# Nanobody mutants against a Rhodobacterales DUF6455 domain-containing protein

Target sequence: MPIDFSVRPLGDPMHHFWLAQSMAKATGVDLVGAMQGGRIAQQDWADMITHCRGCAWAEGCAHWLDAQESGMADVPSDCVNAAVFTGLKT

Starting nanobody, numbered sequentially along the chain: QVQLQESGGGLVQAGGSLRLSCAASGNISSLFYAGWYRQAPGKEREFVAGIFGRITSYADSVKGRFTISRDNAKNTVYLQMNSLKPEDTAVYYCAAGFRGDYGAYWGQGTQVTVSS

Predicted complex (target, then binder):
């Protein structure tokens, strides 16, 4: 059995920065407040973007985000950073 | 490469308790985040609990009954499930992301069945 790690091209850093930022906005995560309050450090944000760059759902994420109009959406379970975003909403 | 293995599922009567474990093995860096998700037949996978640093989070349907925790020495994440209800019946999956790695890893799932 050739066990393959899934090897996908990494997503563009700028694109995934905007996807992650847009996810926070769509779901009501106050990133500025979280950083000011010490709940998330700059390194944690950088790691979130790094994880987002490896997301297999990036195209779906972009389409989902296009459909959102308010900061009241639940965090989609397909988001690789879903546990982090959901945690920051509390 | 990392593998996640869930264990601890089973059949339990309503009001009972189970403790799920998610053990990580392979070429592991430090844990960045972990989460538990569940999927009942005919339903979409839903978030149950997450842990990121000192921050834990829970779906409204499980708050006060479920507790997520981790043991870094064992590279294991736990879900303590108390006061179980038939509505908690599902396959439970763990997912984890590791620092310096891309994307997330998922386990194969463990069945939890709660009888009335």

All structures and binding outcomes here are computed predictions, not measurements.

## Mutant 1

Q: Is the D101->G nanobody predicted to bind more tightly than the starting design?

A: No, predicted binding is essentially unchanged. In CDR3, D101 hydrogen-bonds to target H51 through its backbone, while glycine only grazes target T50 and H51. The acidic side chain seems dispensable. The starting design remains the current lead.

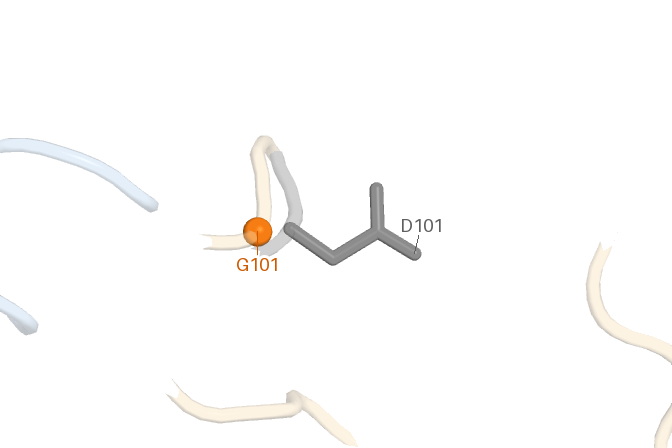
D101->G, with no target residue near enough to draw; close-ups show old side chains in gray, new ones in orange and target residues in blue. Here and below, any dashes link polar atoms that lie close in one sampled model; the description keeps to bonds found in a majority of the models.

## Mutant 2

Q: Does G97->Y + F98->R bind more tightly than the current lead in the model?

A: No, much less tightly. In the lead's CDR3, G97 skims target H51 and the F98 backbone hydrogen-bonds to it. The mutant cannot be placed reliably, so its contacts are unknown. Tyrosine may crowd the space glycine leaves, but either mutation could be responsible. Both are dropped.

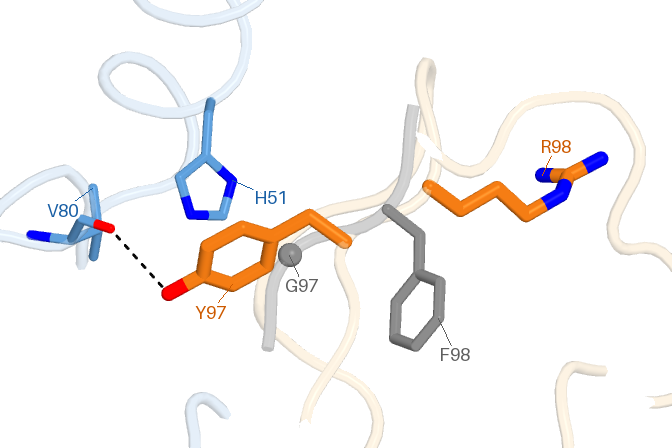
G97->Y + F98->R with target H51 and V80.

## Mutant 3

Q: Is G103->T expected to weaken or strengthen the association?

A: It strengthens it in the prediction. The backbone of G103, in CDR3, hydrogen-bonds to target H51, which threonine only brushes. The binder's Y33 and A104 also lose their packing against target V84 and V80, respectively, while the backbone of framework F47 gains a hydrogen bond to target S77.

These contacts do not readily explain the gain, though a β-branched residue might stiffen the loop. This mutant becomes the current lead.

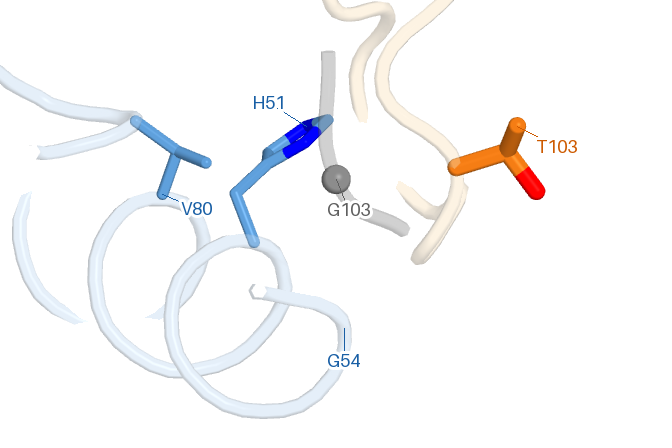
G103->T with target H51, G54 and V80.

## Mutant 4

Q: Is predicted binding worse or better with F52->W + D101->P?

A: Much worse. In the lead, F52 of CDR2 rests against target I40, D44 and V84, and the D101 backbone bonds to target H51. No dependable complex emerges for the mutant. Tryptophan could be too large, or proline could distort CDR3; the pair cannot tell us which. Neither is kept.

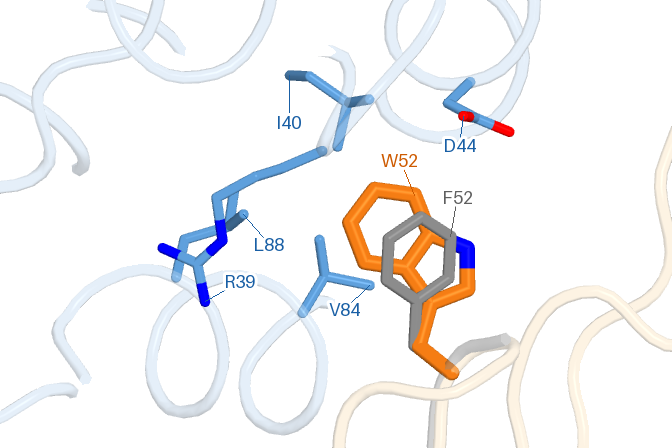
F52->W, laid onto the earlier design's pose, with target R39, I40, D44, V84 and L88.

## Mutant 5

Q: If we introduce Y33->Q + D101->G, does predicted binding go down?

A: No, it goes up. In CDR1, Y33 leans on target H51 and hydrogen-bonds to the target's V80 backbone. Glutamine bonds to the backbone of target V80, A83 and V84, and nestles against N81, A83 and V84. Its flexible amide, both donor and acceptor, plausibly suits the exposed backbone where this helix begins.

G101 gives up the backbone bond to target H51, but binder T103 gains one and settles against target G54. Binder A104 regains target V80, while F47 and R99 shed some contacts. D101->G was neutral earlier, which points toward Q33, although glutamine is not tested alone. Both mutations enter the current lead.

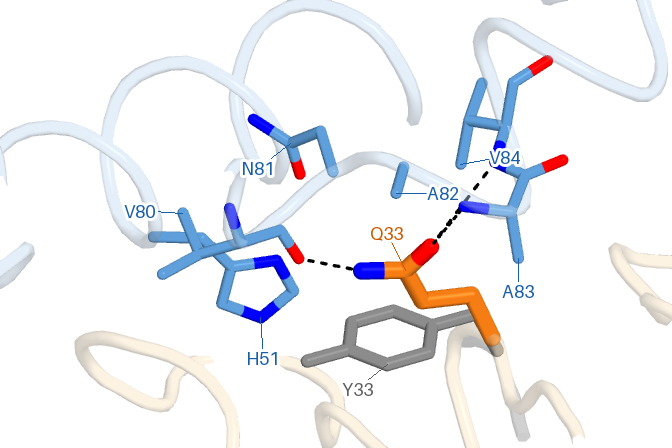
Y33->Q with target H51, V80, N81, A83 and V84.

## Mutant 6

Q: Is S57->D + G101->V predicted to be affinity-enhancing, affinity-reducing or neutral?

A: Strongly affinity-reducing. In the lead, S57 of CDR2 sits against target T86, and G101 lies lightly on target T50 and H51. The mutant's placement is too uncertain to read contacts from. Added charge in CDR2 or lost flexibility in CDR3 could each matter. The lead stands.

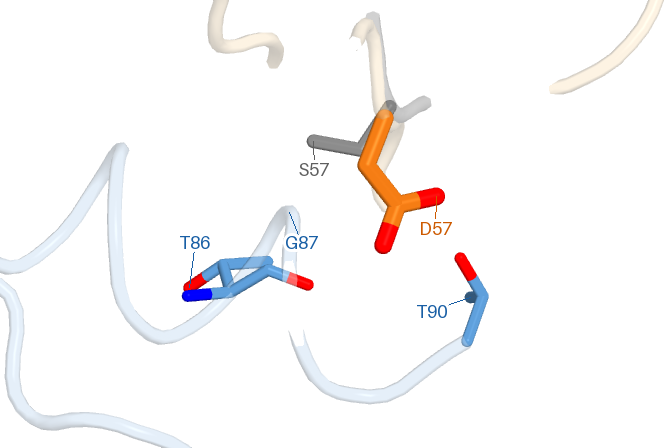
S57->D with target T86, G87 and T90.

## Mutant 7

Q: Is the F32->I mutant predicted to bind more tightly than the current lead?

A: No, modelled binding is far weaker. F32 in CDR1 spreads across target D44, D47, M48, H51 and V84, and the isoleucine mutant finds no credible binding position. A shorter, branched side chain probably cannot cover the surface that the flat ring does. F32 stays.

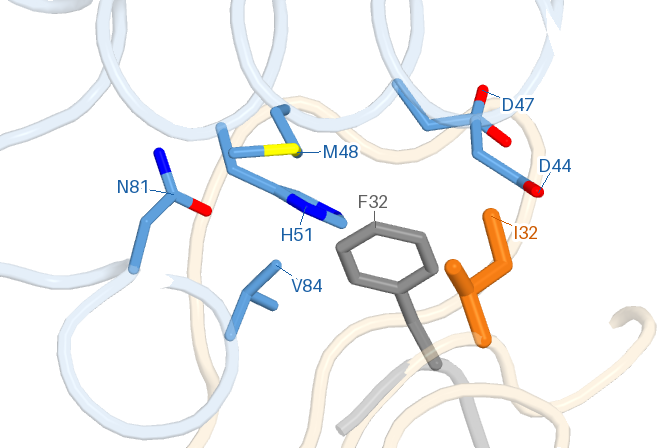
F32->I with target D44, D47, M48, H51 and V84.

## Mutant 8

Q: Does F98->Y bind more tightly than the current lead in the model?

A: No, about as tightly. F98 reaches target H51 through its backbone, and tyrosine makes no consistent target contact. Elsewhere, binder F47 gains contacts with target S77 and A82, while binder Q33 loses some with N81 and A83. The ring seems to contribute little directly, which would explain why a hydroxyl hardly matters. F98 is retained.

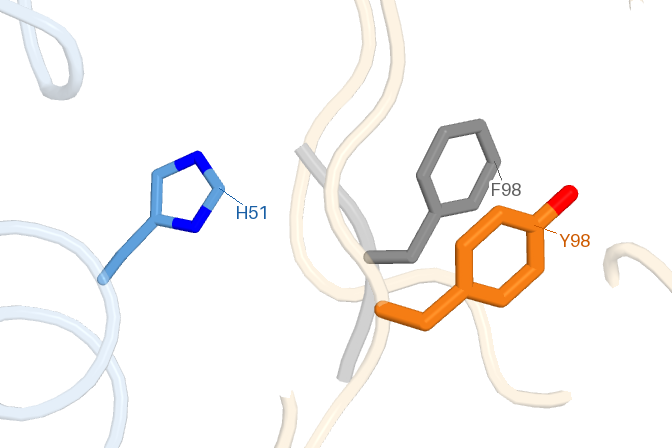
F98->Y with target H51.

## Mutant 9

Q: Is G101->H + T103->D expected to weaken or strengthen the association?

A: It weakens it sharply in the prediction. Like glycine, histidine at 101 only skims target H51. Aspartate at 103 forms a salt bridge with target R8, but threonine's backbone bond to H51 and its fit against G54 disappear. Binder Q33 also loses its bond to target A83.

A new salt bridge evidently does not guarantee a gain, though the blame cannot be divided between the mutations. Both are discarded.

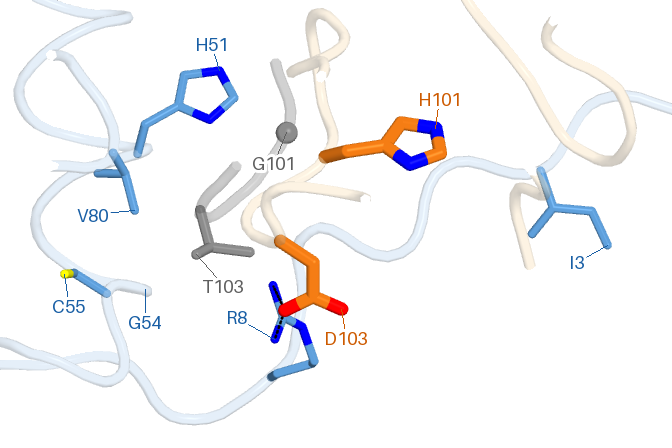
G101->H + T103->D with target R8, H51, G54 and V80.

## Mutant 10

Q: Is predicted binding worse or better with S57->D alone?

A: Much worse. Aspartate lies against target T86 just as serine does, so the contacts do not explain the drop. One possibility is the cost of partly burying a charge with no positive partner. This mutation alone could account for mutant 6, leaving the effect of valine at 101 unknown. S57 stays.

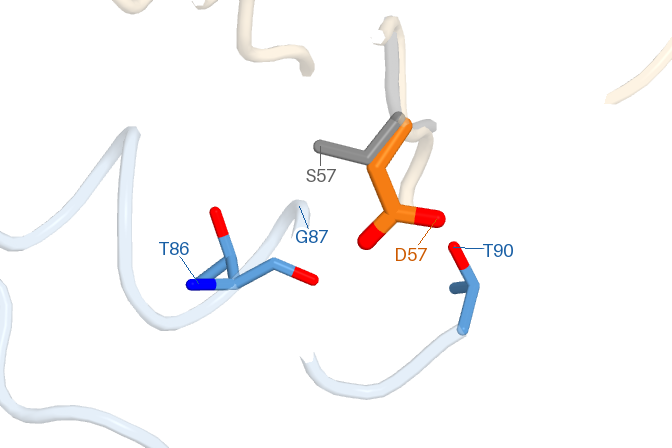
S57->D with target T86, G87 and T90.

## Mutant 11

Q: If we introduce F32->Y, does predicted binding go down?

A: Yes, it drops steeply. The model cannot settle on a complex once a hydroxyl is added to the ring that covers target D44, D47, M48, H51 and V84. Together with the isoleucine result, this suggests a closely fitted site that needs the ring and has no room for a polar tip. The lead is unchanged.

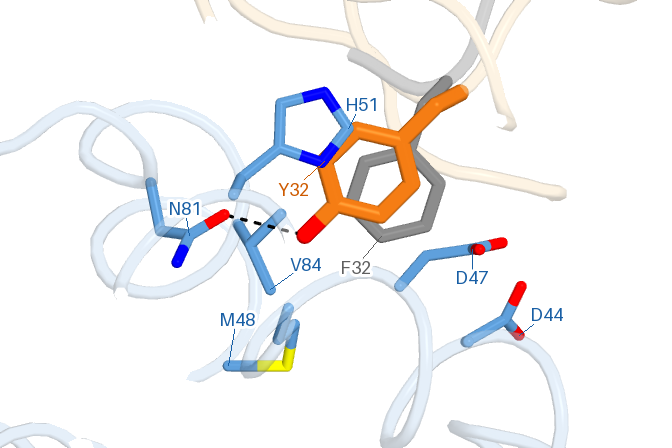
F32->Y with target D44, D47, M48, H51 and V84.

## Mutant 12

Q: Is R99->Y + T103->W predicted to be affinity-enhancing, affinity-reducing or neutral?

A: Strongly affinity-reducing. In the lead's CDR3, R99 forms salt bridges with target D44 and D47, and T103 lies along target H51 and G54. The mutant yields no trustworthy arrangement. Tyrosine cannot replace the positive charge, and tryptophan may overfill its site, but these effects are not separated. Neither mutation is kept.

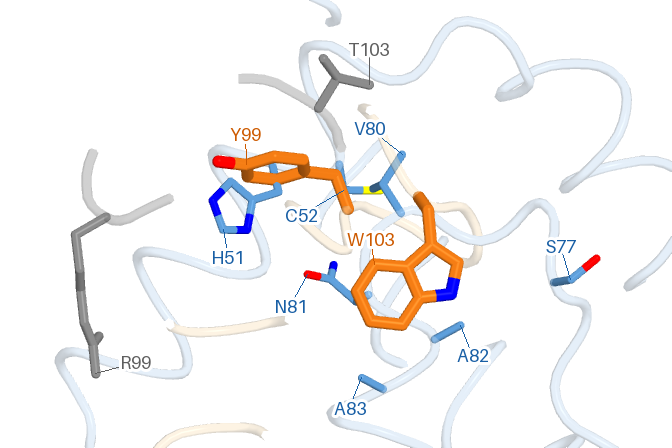
R99->Y + T103->W, laid onto the earlier design's pose, with target residues including H51, C52, S77 and V80.

## Mutant 13

Q: Is the T103->F mutant predicted to bind more tightly than the current lead?

A: No, modelled binding is far weaker. Phenylalanine loses threonine's backbone bond to target H51 and only brushes G54, while binder Q33 loses its hold on target A83. A large ring probably keeps CDR3 from lying close to this helix, which would also fit the tryptophan-containing mutant. T103 stays.

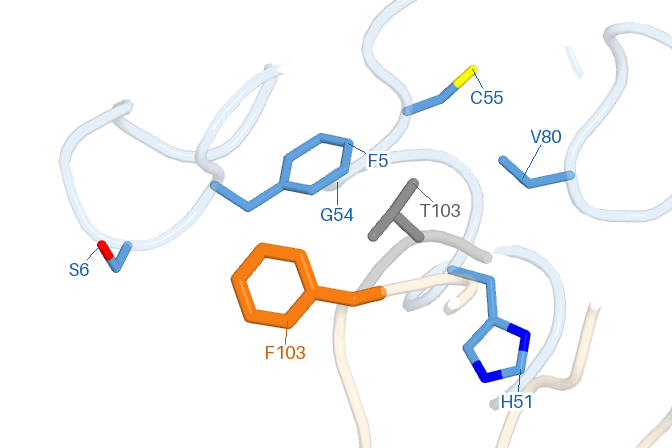
T103->F with target F5, S6, H51, G54, C55 and V80.

## Mutant 14

Q: Does Q33->N bind more tightly than the current lead in the model?

A: No, much less tightly. Q33 hydrogen-bonds to the backbone of target V80, A83 and V84, whereas the asparagine mutant cannot be positioned with confidence. Asparagine keeps the amide but is one carbon shorter. Reach probably matters, since the longer tyrosine could also bond to V80. Q33 stays.

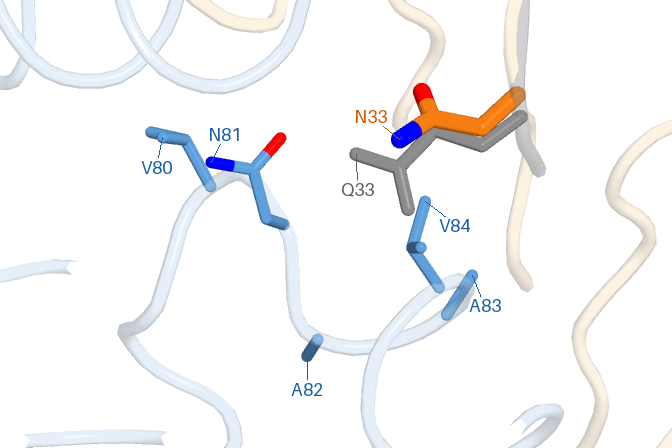
Q33->N with target V80, N81, A82, A83 and V84.

## Mutant 15

Q: Is A104->L expected to weaken or strengthen the association?

A: It strengthens it in the prediction. Both alanine and leucine at this CDR3 position rest against target V80, and the larger nonpolar side chain plausibly covers the valine better. Binder F47 also gains a backbone bond to target S77 and packing against A82 and A83, while Q33 loses contacts with N81 and A83. Similar shifts accompanied the neutral F98->Y, so they are unlikely to explain the gain alone. L104 joins the current lead.

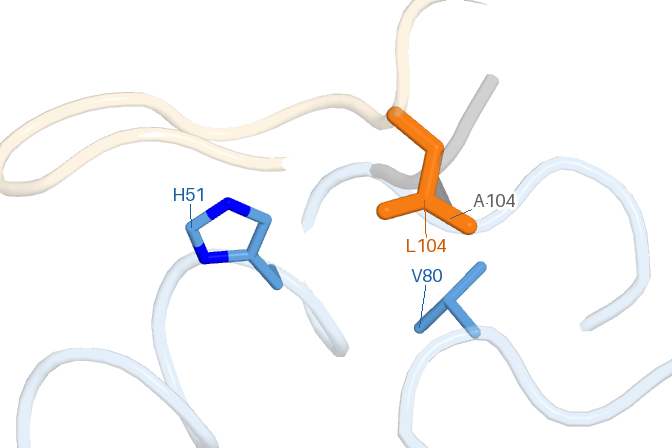
A104->L with target H51 and V80.

## Mutant 16

Q: Is predicted binding worse or better with G97->S?

A: Neither; it is about the same. Serine fits against target H51, which glycine only skims. Binder Q33 regains contact with target A83, and F47 loses A82. There seems to be room for a small side chain here, but no clear reward. G97 is retained.

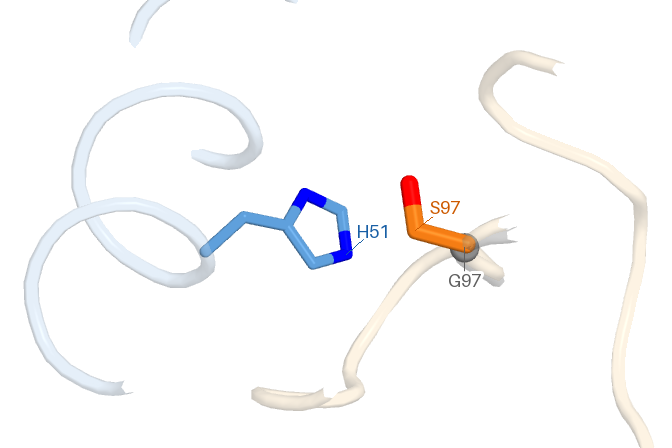
G97->S with target H51.

## Mutant 17

Q: If we introduce A34->S, does predicted binding go down?

A: No, it holds steady. Both side chains at this CDR1 position make only glancing contact with target A83, so the hydroxyl probably has little to engage. The salt bridge between framework R45 and target D78 disappears without an evident penalty. A34 is retained.

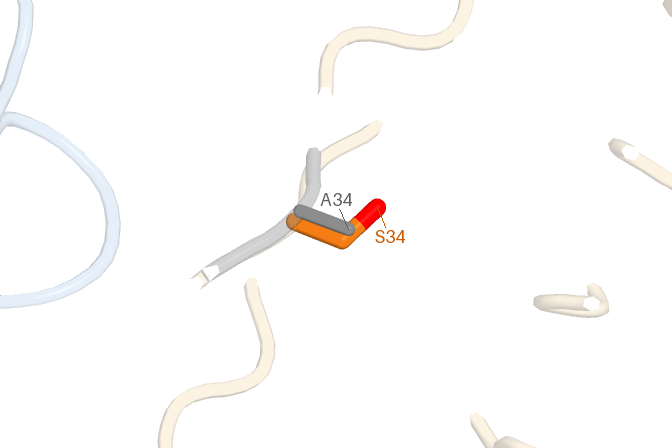
A34->S, with no target residue near enough to draw.

## The resulting design

The best design is mutant 15, carrying Y33->Q + D101->G + G103->T + A104->L. It is predicted to bind far better than the starting nanobody, with moderate confidence in the modelled interface.

Final sequence: QVQLQESGGGLVQAGGSLRLSCAASGNISSLFQAGWYRQAPGKEREFVAGIFGRITSYADSVKGRFTISRDNAKNTVYLQMNSLKPEDTAVYYCAAGFRGGYTLYWGQGTQVTVSS

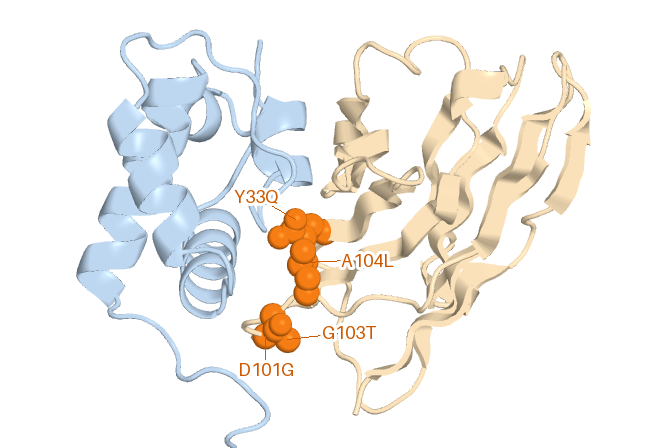
The final complex, with the target in pale blue, the binder in pale orange and side chains that differ from the start as orange spheres.

## What this target wants from a binder

The predictions favor phenylalanine at binder position 32, spanning target D44, D47, M48, H51 and V84, and glutamine at 33, long enough to hydrogen-bond around target V80 and N81. In CDR3 they favor compact threonine at 103, near target H51 and G54, and nonpolar leucine at 104, against V80. Position 57 suits small, neutral serine beside target T86.

The modelled interface also uses the binder's positively charged R99 against target D44 and D47, aromatic F52 against I40, D44 and V84, and aromatic F47 against S77, A82, A83 and T86. Binder I55 and Y102 add further packing. None of these is mutated alone, so their individual importance is less certain.

The predictions argue against isoleucine or tyrosine at binder position 32, a shorter amide at 33, aspartate at 57 and a bulky ring at 103. They tolerate serine at 34 or 97, tyrosine at 98 and glycine at 101, with no clear benefit from any of these alone.